Side-chain substitutions in a minibinder against a flavodoxin-like protein

The site on this flavodoxin-like domain-containing protein from a Spirochaetota bacterium poses a mixed chemical problem: its helices display aromatic rings beside charged side chains, so a binder meets oily and water-loving groups together. Every structure and effect on binding described here comes from computation, and none from experiment.

Target sequence: MSNVLIVYHTFTGKTEKMAKSVAEGVRSVQGAEVTLKKAAETDPEEFVQADAVAFGAPNTFGGMAGVLQEFFERAWAVHEKTSGKPAVAFTCEMPDETGALKEIEKFFSFYGLQAASEGIAAPGDAGEKELAECKKLGQRLGEASKK

Starting binder, 73 residues: IVVEDEDEVDGSEENEERLYNRSLSDIKELLRRGVSVEDIKWLVDMFFRRKVRRSPFFKRLYDRIMRALDEMQ

In silico complex, binder last:
């Protein structure tokens, strides 16, 4: 049984909607389990114990929302224990060209994570297309979590 | 790279050397992972942003780390 951890922040529920679709994708994978946690409520040890991780946040003027950034700052205490895990990222509120998805994905390199799929950036509130892509993202992450 | 808050460490030369050496070790590992010096500087800026405004100790540490990174380019 692999465990996938989805760490996210949401202002108005838009990112949470995407996170739930990613979780649906993970749940569709036999032998994968998923835990959905808000970044502010996530202990860095949960990151260490997860087999794969997803990170989601609103795009705030070209960057990730500060609550997710604060999680990454706290998690640096355990950065030597995170290498090798599959990871994906997702954002909303603004188009990908503004760079928030890339900013989250820089932390994959800092933590030695392996991108399991391209991330998803919804340019505003995620529509049916972006939610379907989030479900596929979760399926890919769930399969990657099993090795 | 510094994981301790201002309240958890005094500004002694011993602590400065310890944290600087820890930071160099982290930087070397990031370089081995293929992380660019530019991205490492970005990370250091992010971690130190609030600490350097209120602490001359963290300002000195930050400046030493950034000089070391400049020399690695």
């Amino acid at each position: 049984m692999s465990n996938v951890l989805i760490v996210y922040h949401t202002f108005t529920g838009k990112t949470e909607k995407m996170a739930k679709s990613v979780a649906e994708g993970v749940r569709s994978v036999q032998g994968a389990e998923v835990t959905l946690k808000k970044a502010a409520e996530t202990d860095p040890e949960e990151f260490v114990q997860a087999d794969a991780v997803a990170f989601g946040a609103p795009n705030t003027f070209g960057g990730m929302a500060g609550v997710l950034q604060e999680f990454f700052e706290r998690a640096w205490a355990v950065h030597e224990k995170t290498s090798g895990k599959p990871a994906v990222a997702f954002t909303c509120e603004m188009p990908d060209e503004t760079g928030a998805l890339k900013e989250i994905e820089k932390f994959f390199s800092f933590y030695g994570l392996q991108a399991a799929s391209e991330g998803i950036a919804a340019p505003g509130d995620a529509g049916e297309k972006e939610l379907a892509e989030c479900k596929k993202l979760g399926q890919r992450l769930g399969e990657a979590s099993k090795k | 790279i510094v994981v301790e808050d201002e309240d958890e460490v005094d500004g002694s030369e011993e602590n400065e050397e310890r944290l600087y050496n820890r930071s160099l070790s982290d930087i070397k590992e990031l370089l081995r992972r293929g992380v660019s010096v530019e991205d490492i500087k970005w990370l250091v800026d992010m971690f130190f942003r609030r600490k350097v405004r209120r602490s001359p100790f963290f300002k000195r540490l930050y400046d030493r780390i950034m000089r070391a990174l400049d020399e690695m380019q």

The binder's second helix sets W42, L43, M46 and F47 against the surface around target W76, F107 and F110. Binder D39 and R50 form salt bridges with target K106 and E73, respectively, while the first helix and nearby loops add further contacts. Each round alters the template, meaning the best binder so far.

Round 1 changes V to W at position 3, a loop residue touching target W76, and W to E at position 42, which lies against target E103, K106, F107 and F110. Computed binding drops sharply. W3 still meets W76, but E42 offers only a salt bridge to K106. Losing the broad indole surface is the likely cost, although the substitutions are not separated.

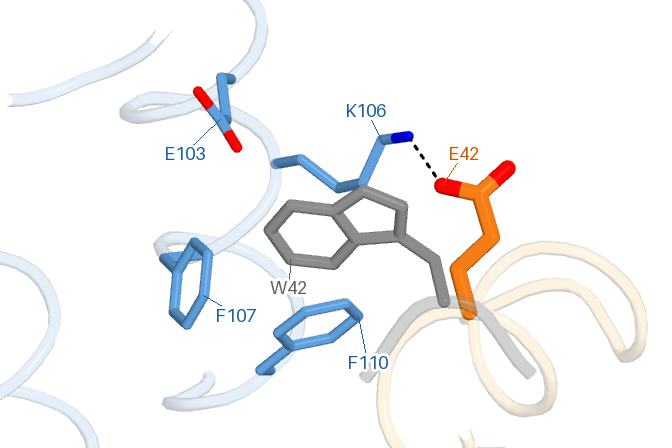
W to E at position 42, with the old side chain gray, the new one orange, and target E103, K106, F107 and F110 blue. In every panel, a dashed line is a polar contact in that particular model; some don't hold up in repeat predictions, and the text doesn't count them.

Round 2 changes L to M at position 24 and E to G at position 29, first-helix residues with no stable target contact. The variant ranks better and becomes the template. Neither new residue engages the target, and binder D26 loses a hydrogen bond to target H79, so the contacts do not explain the gain.

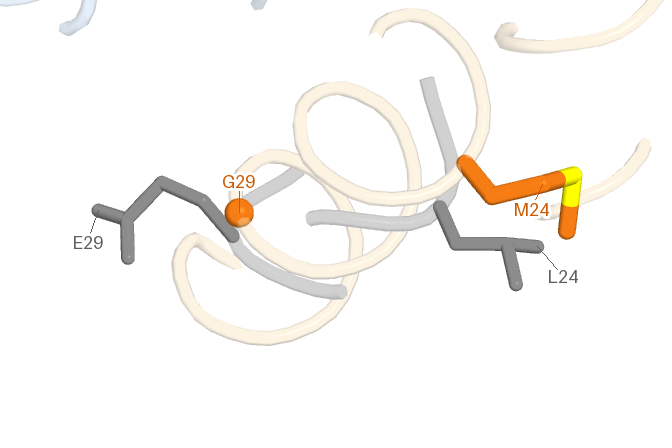
L to M at position 24 and E to G at position 29, with no target residue near enough to draw.

Round 3 changes D to V at position 39, which meets target K106 and F110, and L to Y at position 43, which rests on target W76, F107 and F110. The pair scores far below the template. No reliable binding arrangement emerges; removing the salt bridge and crowding the aromatic patch may both contribute.

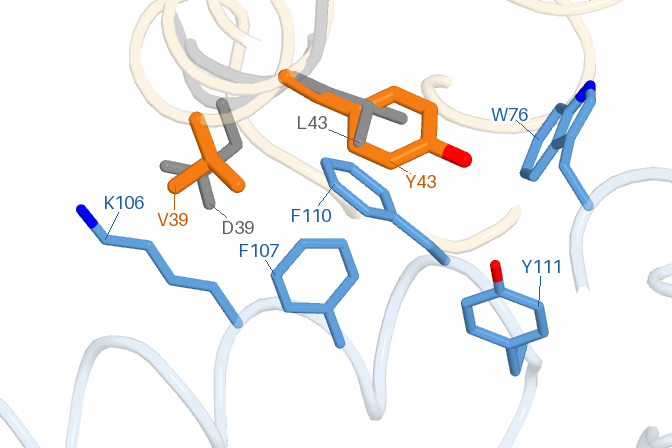
L to Y at position 43 and D to V at position 39, with target W76, K106, F107 and F110.

Round 4 changes I to Y at position 1 and D to A at position 26. Both original residues touch target W76, and D26 hydrogen-bonds to it despite lying near target E80, another acid. Computed binding goes down. The replacements only graze the target, and binder V3 also leaves W76, suggesting that this ring is less well covered.

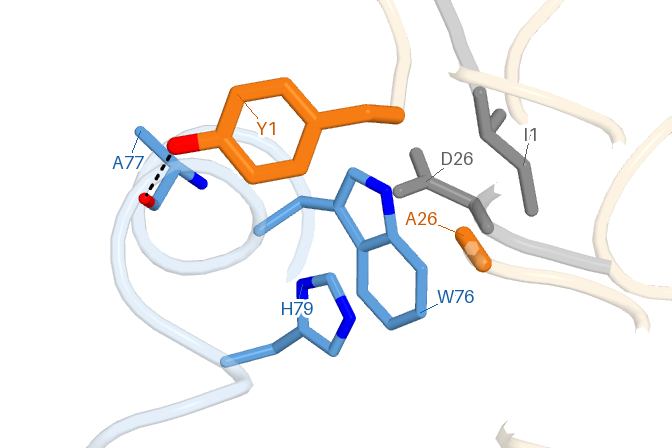
D to A at position 26 and I to Y at position 1, with target W76, A77 and H79.

Round 5 changes R to Q at position 33, which hydrogen-bonds to the target's F110 backbone and touches G112, and D to K at position 39, the partner of target K106. The design ranks far worse. Q33 makes no lasting contact, while K39 stays on F110 and hydrogen-bonds to target S109. That bond probably cannot replace the lost backbone bond and salt bridge.

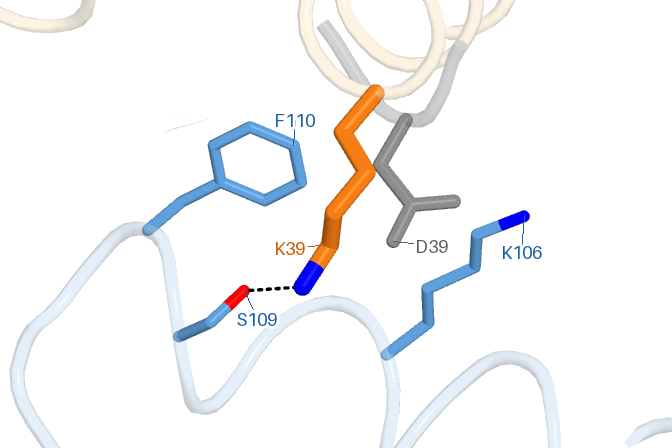
D to K at position 39, with target K106, S109 and F110.

Round 6 changes L to F at position 30, which touches target W76 and F110, and L to A at position 43, which touches those rings and F107. Computed binding is about the same, and the template stays. A43 loses W76, while F30 keeps its partners and adds target H79. The larger residue may compensate for the smaller.

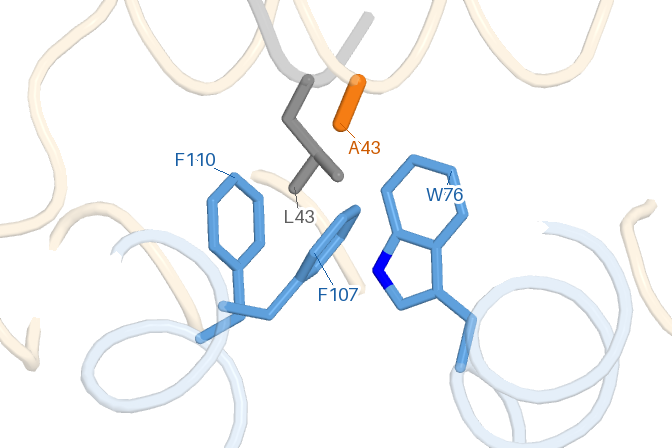
L to A at position 43, with target W76, F107 and F110.

Round 7 changes R to F at position 33, beside the target's F110 backbone, and F to Y at position 47, which sits against target E73, W76 and F107. The variant ranks far below the template. Its placement is uncertain, but phenylalanine cannot supply arginine's hydrogen bond, and the added hydroxyl may suit the aromatic patch poorly.

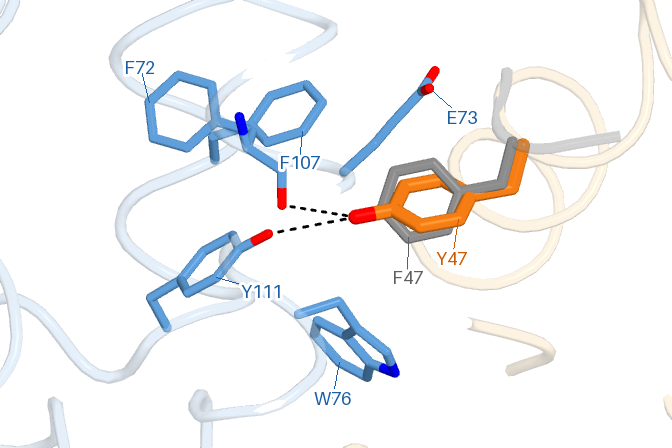
F to Y at position 47, with target F72, E73, W76, F107 and Y111.

Round 8 changes D to R at position 26 and F to H at position 47, both in contact with target W76. Computed binding falls steeply, and the complex cannot be modelled with confidence. Arginine might be expected to suit nearby target E80, but losing the aspartate's hydrogen bond or the nonpolar phenyl ring may outweigh that.

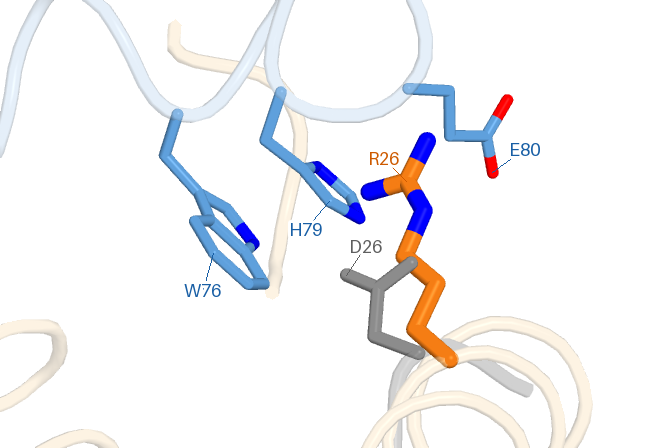
D to R at position 26, with target W76, H79 and E80.

Round 9 changes I to E at position 1, against target W76, and L to F at position 43, amid the target's aromatic rings. This design ranks worse. E1 scarcely reaches W76. F43 keeps leucine's partners, but binder F47 loses target F107 and binder V3 loses W76. The larger ring may displace a neighbor while the charged terminus covers W76 poorly.

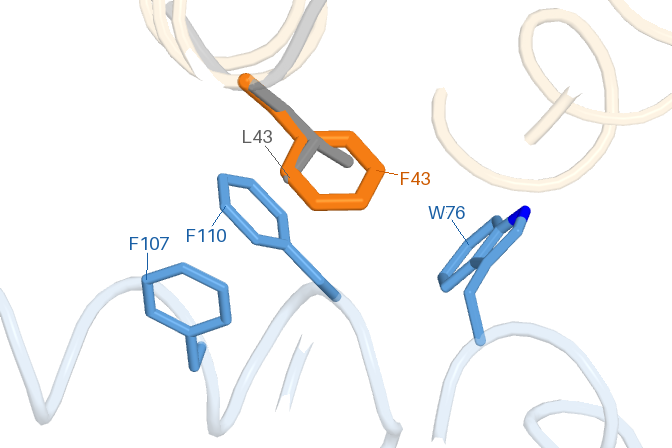
L to F at position 43, with target W76, F107 and F110.

Round 10 changes L to M at position 30, on target W76 and F110, and F to R at position 47, on target E73, W76 and F107. A large fall in computed binding follows. M30 preserves its contacts, whereas R47 loses F107 and forms no salt bridge with E73. The charge at position 47 is therefore the likelier cause.

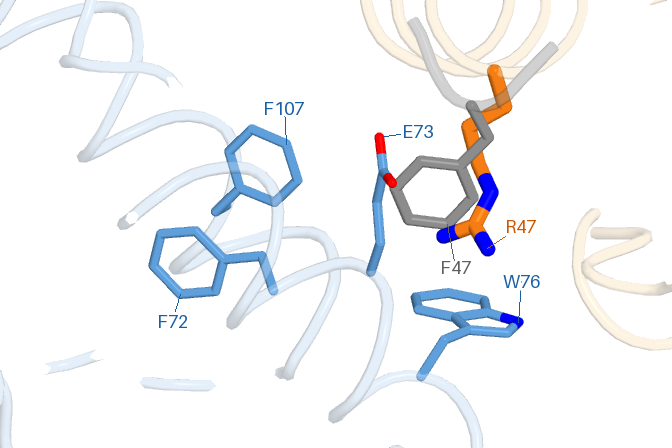
F to R at position 47, with target F72, E73, W76 and F107.

Round 11 changes L to I at position 43 and F to I at position 47, which share target W76 and F107. The result ranks far worse, with no dependable placement. Both replacements are hydrophobic, so shape probably matters: isoleucine branches near the backbone, lacks phenylalanine's reach and favors helices less than leucine does.

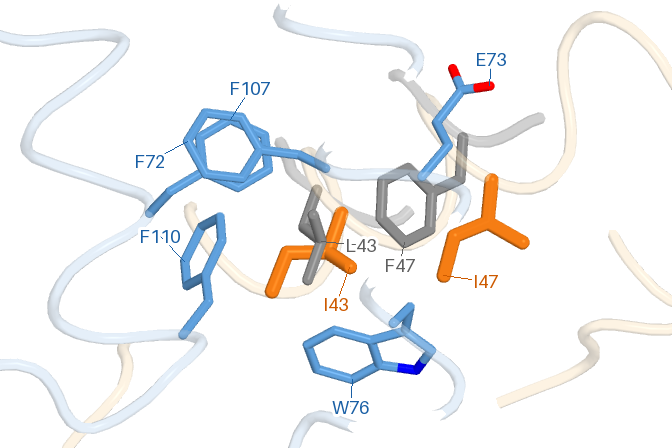
L to I at position 43 and F to I at position 47, with target E73, W76, F107 and F110.

Round 12 changes M to F at position 46, which touches target Q69, E103 and F107, and F to Y at position 47, its neighbor on F107. The variant scores far below the template. F46 loses E103. Y47 hydrogen-bonds to target Y111 and the F72 backbone but leaves F107. The new bonds apparently fail to repay the lost packing and the cost of removing water from a hydroxyl.

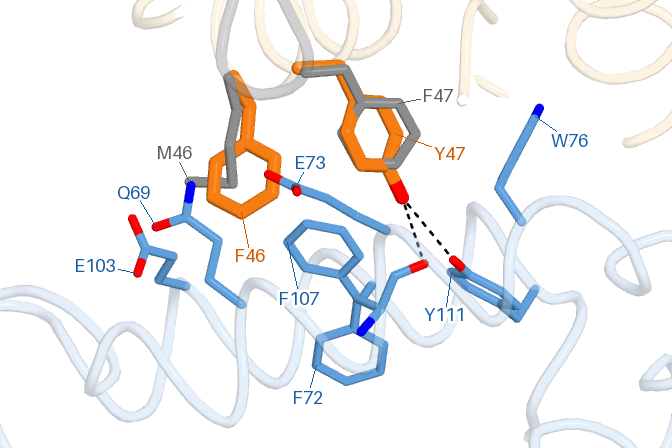
F to Y at position 47 and M to F at position 46, with target Q69, F72, E103, F107 and Y111.

Round 13 changes I to L at position 1, on target W76, and L to Y at position 30, on target W76 and F110. Computed binding goes down greatly. Both replacements keep those contacts, but Y30 now hydrogen-bonds to the F110 backbone, while binder R33 loses its hold there and on target G112. Tyrosine may be displacing the arginine.

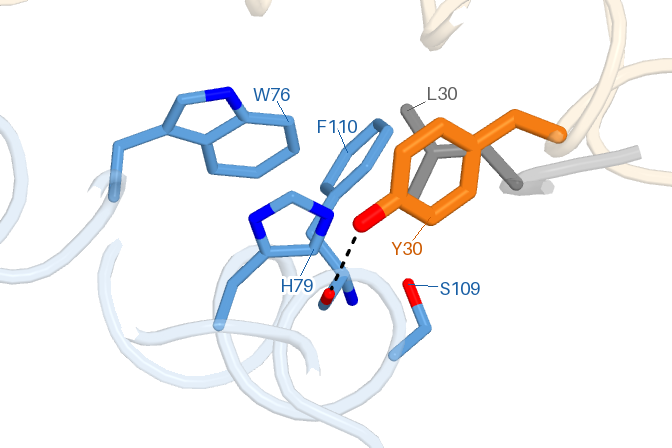
L to Y at position 30, with target W76, H79, S109 and F110.

Round 14 changes I to K at position 1, against target W76, and R to Q at position 33, against target F110 and G112. The design scores below the template. K1 shifts to target A77, and Q33 merely brushes F110. As in round 5, glutamine seems too short to make the backbone bond.

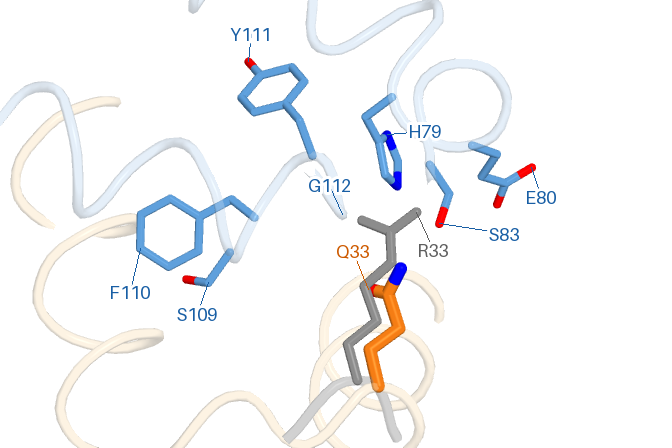
R to Q at position 33, with target residues including S109, F110 and G112.

Round 15 changes D to E at position 39, paired with target K106, and L to R at position 43, on target W76, F107 and F110. The variant ranks far worse and has no trustworthy modelled position. Burying a charge among those rings is plausibly more disruptive than lengthening the acid.

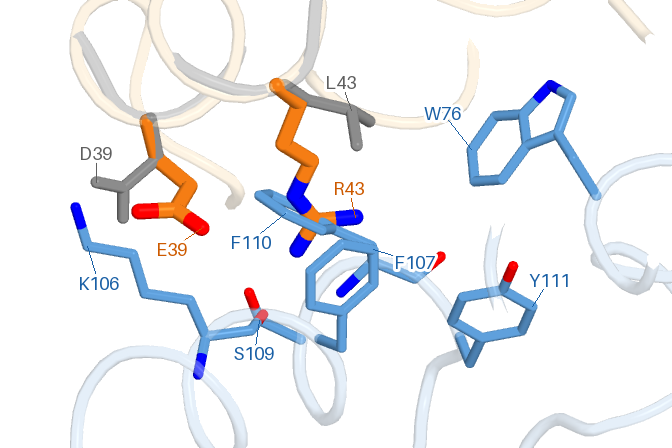
L to R at position 43 and D to E at position 39, laid onto the template's pose, with target W76, K106, F107 and F110.

Round 16 changes V to I at position 35, a loop residue touching target S109 and F110, and K to R at position 51, which has no persistent target contact. Computed binding goes up, and both substitutions are kept. I35 rests on F110, and R51 joins binder R50 in pairing with target E73. Binder R33 also gains a bond to the target's S109 backbone. The added salt bridge, the larger loop residue or both may be responsible.

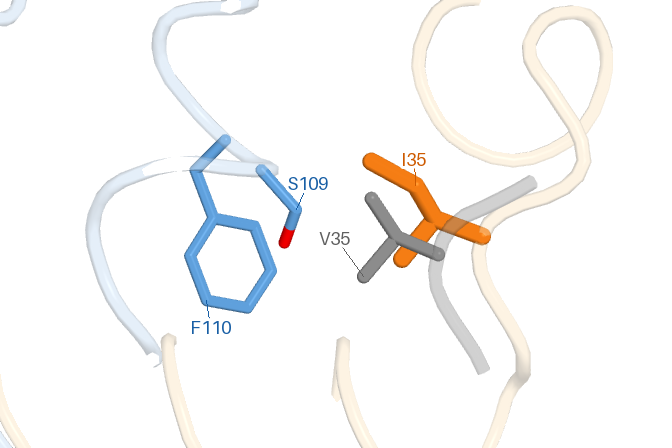
V to I at position 35, with target S109 and F110.

The best design combines the substitutions of rounds 2 and 16, carrying M24, G29, I35 and R51. It ranks far better than the start, and its interface is predicted with confidence.

Final binder: IVVEDEDEVDGSEENEERLYNRSMSDIKGLLRRGISVEDIKWLVDMFFRRRVRRSPFFKRLYDRIMRALDEMQ

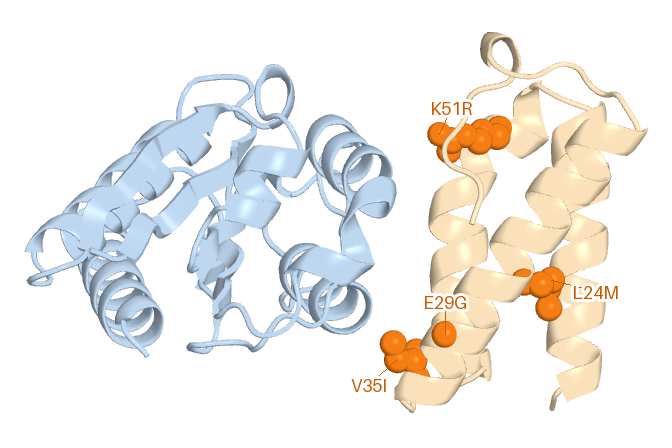
The final complex, with the target pale blue, the binder pale orange and side chains that differ from the start as orange spheres.

The predictions favor a closely fitted hydrophobic face over target W76, F107 and F110: tryptophan at binder position 42, phenylalanine at 47 and leucines at 30 and 43, although F30 with A43 does about as well. Around it, they favor aliphatic residues at 1 and 35, aspartate at 26 for target W76 and at 39 for target K106, arginine at 33 for the target backbone, and arginines at 50 and 51 for target E73. Because the substitutions come in pairs, each preference is an inference. The predictions disfavor charges or tyrosine hydroxyls within the hydrophobic face, replacing F47, and giving up the surrounding polar contacts.